A minibinder against an Asgard SpoVT-AbrB domain-containing protein

The starting design is an 88-residue helical minibinder that lays its third helix across the strands and loops of its target, a SpoVT-AbrB domain-containing protein from the Asgard group.

Target: MNKEQILRSTLNLNIIENHNLLYFNIPKEIVQKLALTANDLLEYDVRENLFFFRKKGSQSKPKKIQHNIFSGLQVERNVTRNNTVLRTNLPKEVAQPLAIKKGDKVEIIFDGKVIVGHKKL

Starting binder: MSEEERKKINKRLKKILEIIYDIISILKEKVEKKKKKGDKNFDEIKEIVKILKKIIEEISKFPGLSDEVSARKYFNLIALDDIEEAIQ

Predicted structure:
Amino acid sequence: MNKEQILRSTLNLNIIENHNLLYFNIPKEIVQKLALTANDLLEYDVRENLFFFRKKGSQSKPKKIQHNIFSGLQVERNVTRNNTVLRTNLPKEVAQPLAIKKGDKVEIIFDGKVIVGHKKL
Amino acid sequence: MSEEERKKINKRLKKILEIIYDIISILKEKVEKKKKKGDKNFDEIKEIVKILKKIIEEISKFPGLSDEVSARKYFNLIALDDIEEAIQ
């Protein structure tokens, strides 16, 4: 296992809008680490002022009730390619509770499997 | 509590959660190493995980957690759950 590939720093997402849908470019570090390709699915969840996403099918579902992230009502979106960049939609189910709009900056942390993010104020 | 005091506490809690993440990374390596050797004794690791969860529980009681600190808290909790599942 390559320990240098475990992310510890924060990354930023710029939230873009096209045709009334929000999306963001997926940082190359995440694309490489998760081996993302077009048509992969990302699962989302929301807790407090945070959102979470991960590649669907990459790990077991959590069993602990206290940390029951990604259980049940998970929202999914495809990864798509735009030239050399992969992107995905930010679901309304995530954006609305967190008041995330076009042009907002989102700070994320990545552990190699799960991304945790919040809007930068 | 003043806004300045809240920011100071959050900055220190962020550092604590970063240190906890480093400890979790070490535990994950020890679990993998023990599994490769066929060593099934995880008692020490279990005790450390319990201590780390208690520390995070106390951090969670602070009502002024910033979004950044809260994100790091969940990050650590998910990683601790992964260790517990791996050593059951």

Binder Ala71, Tyr74, Phe75 and Ile78 cover a hydrophobic patch formed by target Leu50, Phe52, Ile69, Ile109 and Val114. At its rim, binder Asp67 hydrogen-bonds to target Asn49, and binder Ser70 and Tyr74 to target Glu48. The binder's first helix adds a salt bridge from Asp22 to target Arg8.

All structures and outcomes here are computed: a prediction, not an assay, decides each verdict. Each variant is made from, and compared with, the best design so far, called the template.

1. Asp22Glu + Asp82Phe is predicted to leave the binder holding the target more tightly. Binder position 22 gives up its salt bridge to target Arg8. In helix 3, where Asp82 had no steady partner, the new ring lies against target Ser60, Lys61, Pro62 and Lys113. Salt bridges also form from binder Lys28 to target Asp111 and from binder Arg72 to target Glu107. Proline and lysine side chains offer a plausible nonpolar seat for a ring, but neither edit is tested alone. Both are carried forward in the new template.

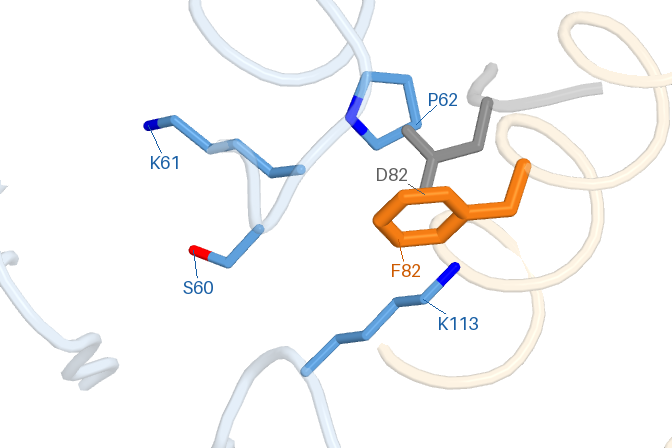
Asp82Phe, with the old side chain gray, the new one orange, and target Ser60, Lys61, Pro62 and Lys113 blue. Here and below, any dashes link polar atoms that lie close in one sampled model; a bond that most other predictions lack is treated as absent in the text.

2. Arg12Glu neither helps nor hurts computed binding. This helix 1 position makes no lasting contact with the target as either residue, which probably explains why it tolerates a charge reversal. The template stays.

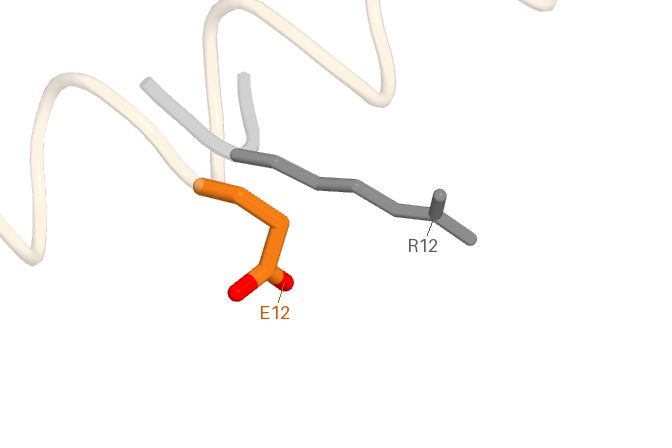
Arg12Glu, with no target residue near enough to draw.

3. With Lys28Pro, the modelled binder holds the target far more loosely. The salt bridge from binder Lys28 to target Asp111 disappears, as does the one from binder Arg72 to target Glu107. Proline also lacks the amide hydrogen a helix relies on, so distortion of helix 1 may add to the cost of the lost charge.

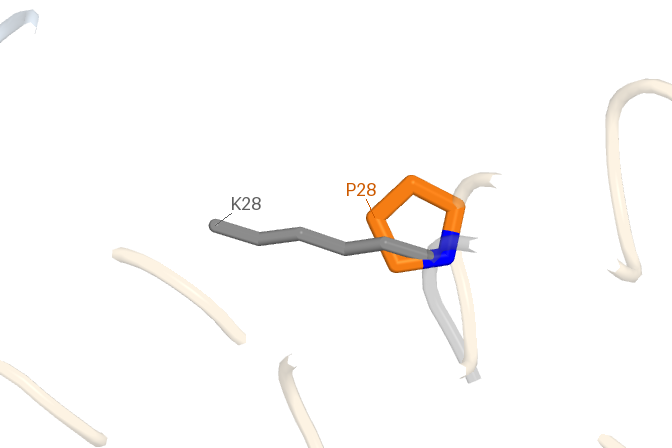
Lys28Pro, with the old binder laid onto the new pose and no target residue near enough to draw.

4. Asp67Gln + Ala71Gly is a large predicted step back from the template. Binder Asp67 had engaged target Asn49 and His118, while binder Ala71 sat against target Leu50 and His118. The variant cannot be placed reliably, so there are no new contacts to read. Glycine removes a packing methyl and tends to loosen helices, and glutamine changes both reach and charge; either could matter.

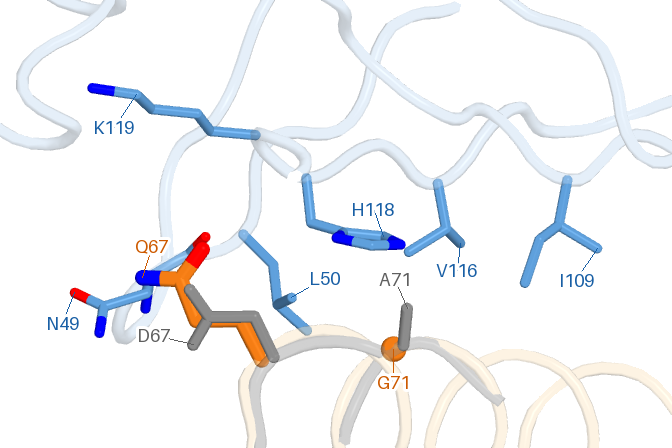
Asp67Gln + Ala71Gly laid onto the earlier pose, near target Asn49, Leu50 and His118.

5. What Tyr21Asn + Tyr74Gln produces is much weaker predicted binding. Binder Gln74 keeps the hydrogen bond to target Glu48 but loses the ring's packing against target Leu50 and Phe52. Binder position 21 leaves target Arg8 and only grazes target Thr10, and the pose shifts. The hydrogen bond appears insufficient to hold the arrangement, though the cost cannot be divided between the two rings.

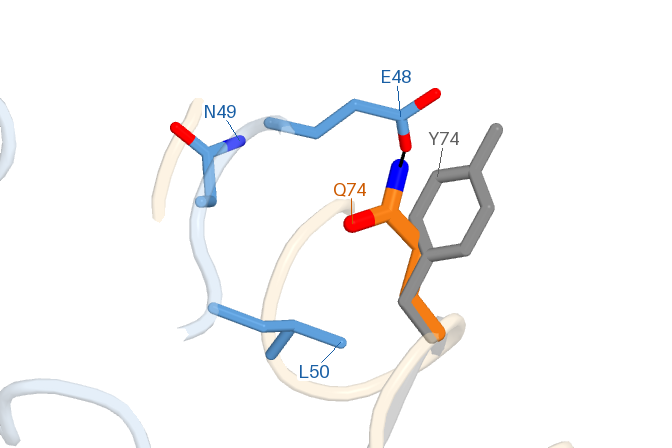
Tyr74Gln, with the old binder laid onto the new pose, beside target Glu48, Asn49 and Leu50.

6. Ser25Ala + Glu29Lys is expected to leave binding about as tight as before. Binder position 25 loses its contact with target Ile6, and position 29 has no steady partner with either charge. Neither original side chain seems essential here, and the template is unchanged.

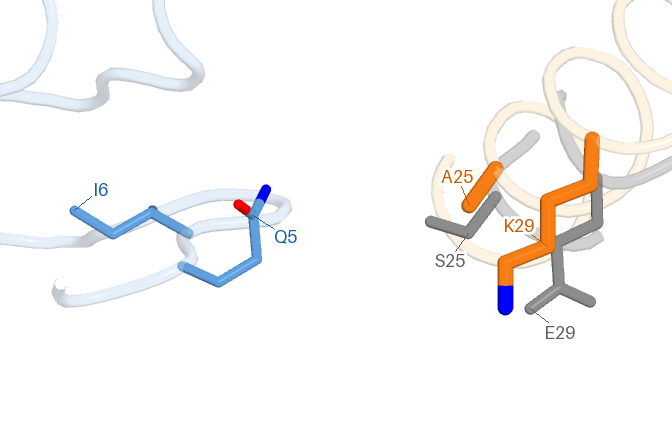
Ser25Ala + Glu29Lys near target Gln5 and Ile6.

7. Ile78Gln badly hurts computed binding. In the template, binder Ile78 rests against target Phe52 and Ile65; with glutamine, no dependable binding arrangement emerges. This single edit suggests that the hydrophobic patch poorly accommodates an amide, which would have to shed water with little hydrogen bonding in return.

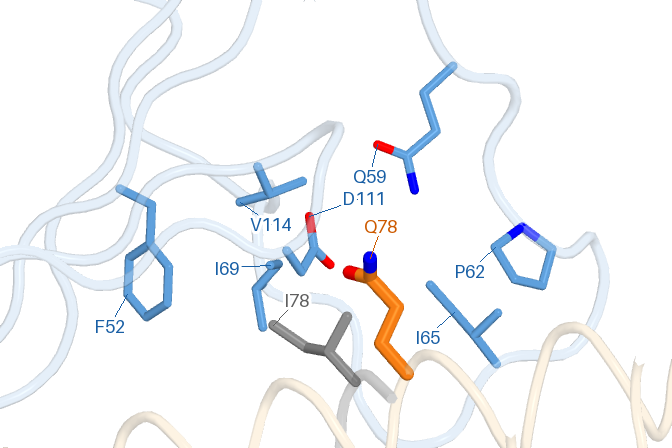
Ile78Gln among target Phe52, Ile65, Ile69 and Val114.

8. With Arg72Leu, the binder is predicted to hold the target more loosely. Binder Arg72 had paired with target Glu107 and lain along target Ile109, despite sitting near the like charge of target Arg8. Leucine touches only that arginine. The salt bridge and packing seem worth more than relief from the repulsion.

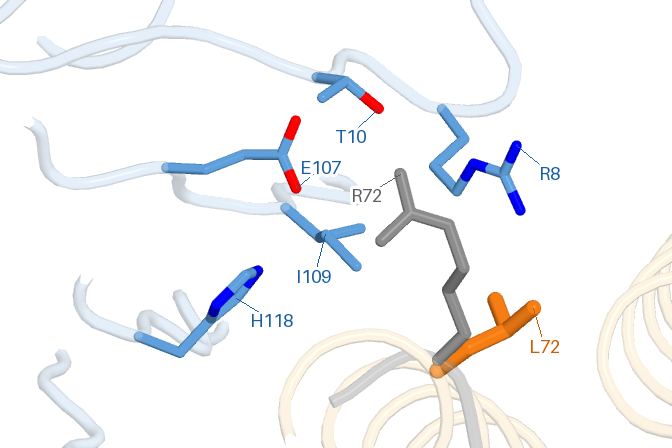
Arg72Leu beside target Arg8, Glu107 and Ile109.

9. Asp67Glu + Glu85Val falls far below the template in modelled binding. Binder Asp67 had hydrogen-bonded to target Asn49, and binder Glu85 had touched target Pro62, but the variant's placement is too uncertain to say what replaces them. Glutamate preserves the charge at 67, so length may matter there, although the valine could also be responsible.

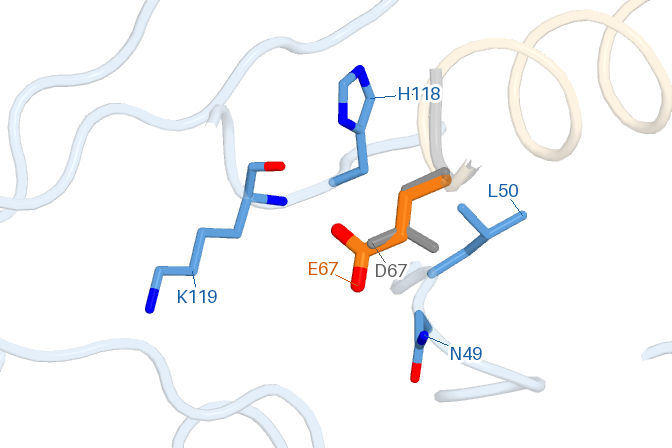
Asp67Glu laid onto the earlier pose, near target Asn49, Leu50, His118 and Lys119.

10. Asp67Leu + Glu85Asp yields weaker predicted binding. Binder Leu67 trades the hydrogen bond to target Asn49 for packing against target Glu107 and Ile109, still touching His118. The shorter binder Asp85 only brushes target Pro62, Lys63 and Lys64. The pose shifts and binder Lys28 loses target Asp111, so the new packing may come at the expense of polar contacts that position the binder.

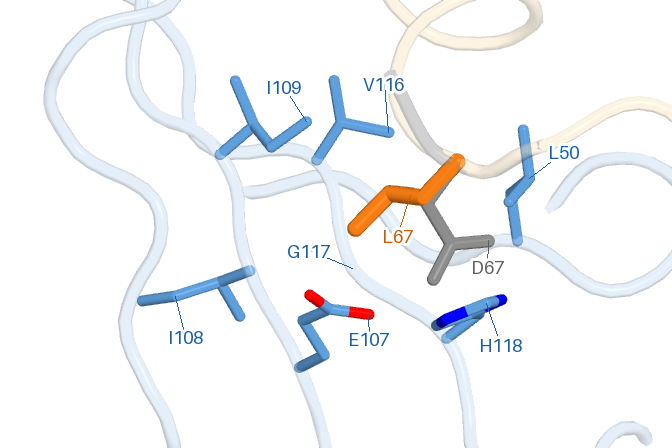
Asp67Leu, with the old binder laid onto the new pose, near target Glu107, Ile109 and His118.

11. Glu68His + Phe82His is expected to leave the binder less tightly bound. Binder His68 replaces a like-charge approach to target Glu107 with a hydrogen bond, which looks favorable. However, binder His82 loses phenylalanine's seat around target Pro62 and scarcely reaches target Asp111, while binder Lys28 and Arg72 lose their salt bridges. Those losses plausibly outweigh the local gain.

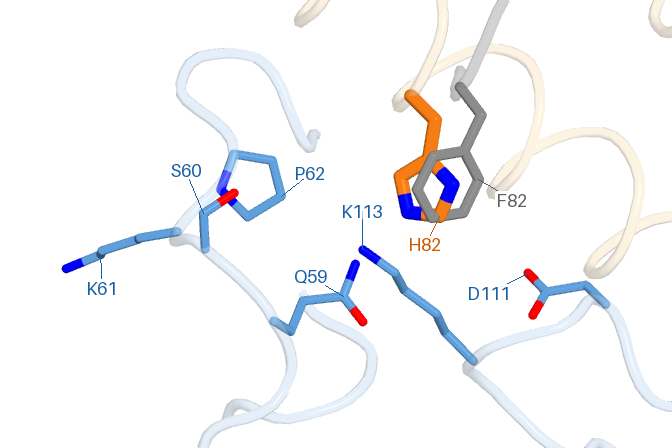
Phe82His near target Ser60, Lys61, Pro62, Asp111 and Lys113.

12. Glu29Gln + Ile78His greatly hurts modelled binding. Binder position 29 remains without a steady contact, while binder His78 touches target Ile69 in place of Phe52 and Ile65. Since position 29 tolerated lysine in variant 6 and position 78 did not tolerate glutamine, the polar imidazole is the likelier cause, though it is not isolated.

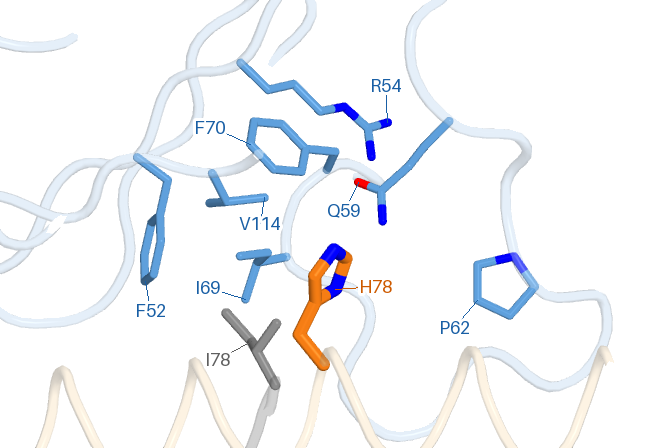
Ile78His among target Phe52, Pro62, Ile69 and Val114.

13. With Phe75Asn, the binder is predicted to hold the target far more tightly. Binder Phe75 had touched target Arg8, Ile109, Phe110, Asp111 and Val116. The smaller asparagine keeps target Ile109 and hydrogen-bonds to target Arg8. Helix 1 gains contacts too: binder Leu17 makes a backbone hydrogen bond to that arginine, and binder Tyr21 meets target Leu7 and Asp111. Removing the ring may let helix 1 settle closer, even as binder Phe82 leaves target Lys61 and Pro62. This variant becomes the template.

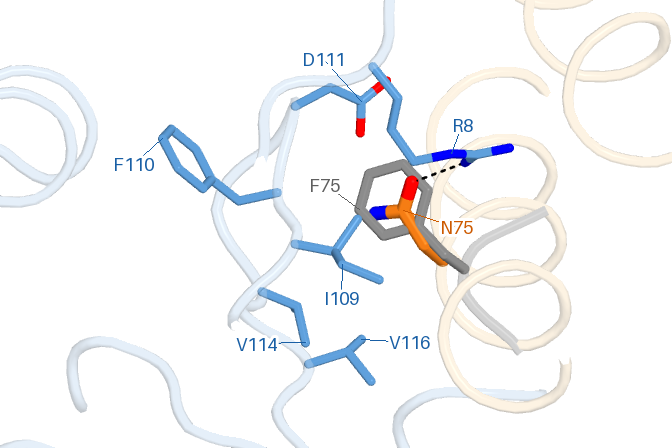
Phe75Asn beside target Arg8, Ile109, Phe110 and Asp111.

14. Glu22Asp + Glu85Ile is a predicted regression from the new template. Binder Glu22 had rested on target Ile6, whereas aspartate only skims target Arg8. Binder Ile85 loses glutamate's salt bridge to target Lys63, and binder Leu17 and Glu18 lose their polar links to target Arg8. Losses at either site could explain the decline.

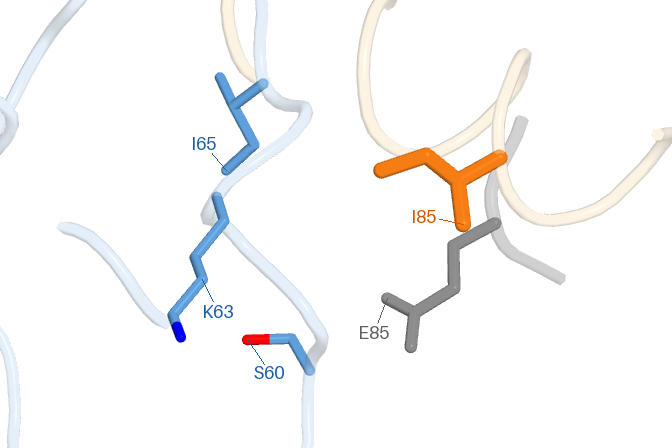
Glu85Ile near target Ser60, Lys63 and Ile65.

15. What Ala71Val + Phe82Tyr produces is weaker computed binding. Binder Val71 keeps target Leu50 and adds target Ile109, Val116, Gly117 and His118. Binder Tyr82 exchanges packing against target Lys63 for a hydrogen bond to target Gln66. More contact need not mean a better fit: branched valine may crowd the interface or strain the helix, though the tyrosine's share is unknown.

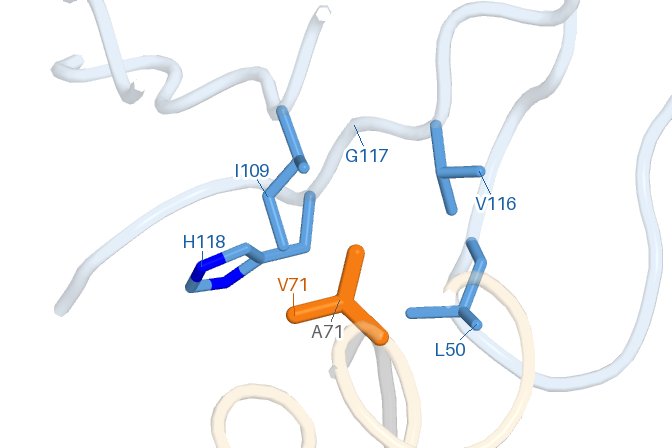
Ala71Val against target Leu50, Ile109, Val116, Gly117 and His118.

16. Glu68Ile + Ala79Val is predicted to leave binding about as tight as the template's. Binder Ile68 removes the negative charge near target Glu107 and lightly touches target His118, while binder Val79 firms up alanine's marginal contact with target Asp111. The contacts do not explain why this brings no gain, and neither edit is kept.

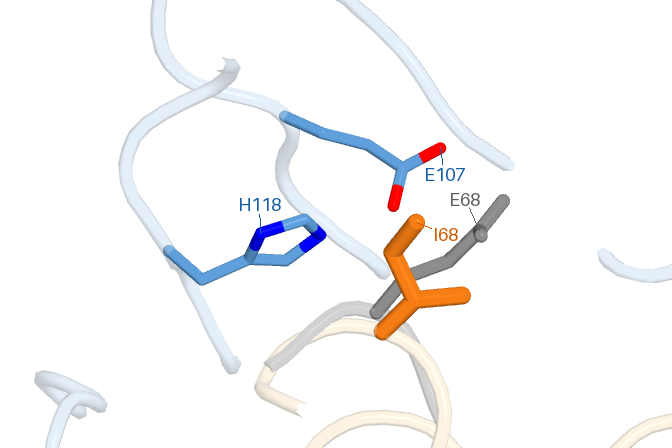
Glu68Ile beside target Glu107 and His118.

The best design overall is variant 13, carrying Asp22Glu + Phe75Asn + Asp82Phe. Its interface is confidently modelled, and its predicted binding is far better than that of the starting design.

Final binder: MSEEERKKINKRLKKILEIIYEIISILKEKVEKKKKKGDKNFDEIKEIVKILKKIIEEISKFPGLSDEVSARKYNNLIALDFIEEAIQ

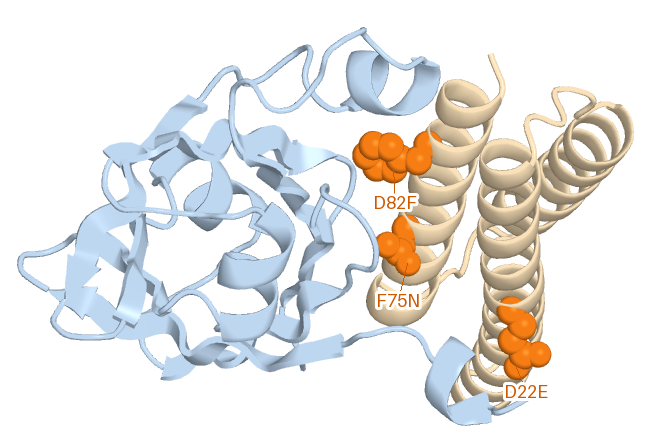
The final complex, with the target pale blue, the binder pale orange and the side chains that differ from the start as orange spheres.

The predictions favor a binder whose third helix covers the target's hydrophobic patch and meets the surrounding charges with polar side chains. Single edits give the firmest guidance: nonpolar Ile78 against target Phe52, small polar Asn75 toward target Arg8, and Arg72 reaching target Glu107. In helix 1, they favor Lys28 over proline opposite target Asp111.

Paired edits argue more tentatively for keeping binder Tyr74 over target Leu50 and Phe52, binder Tyr21 beside target Arg8, and the short binder Asp67 at target Asn49. They likewise favor binder alanine at 71, phenylalanine at 82 and glutamate at 85, the last two beside target Lys63. Binder positions 12, 25, 29, 68 and 79 appear to allow some freedom. The changes to avoid, on these predictions, are polar residues at binder position 78, a bulky ring at 75, proline within helix 1, loss of the interface tyrosines, and probably any change of size or shape at 67 or 71.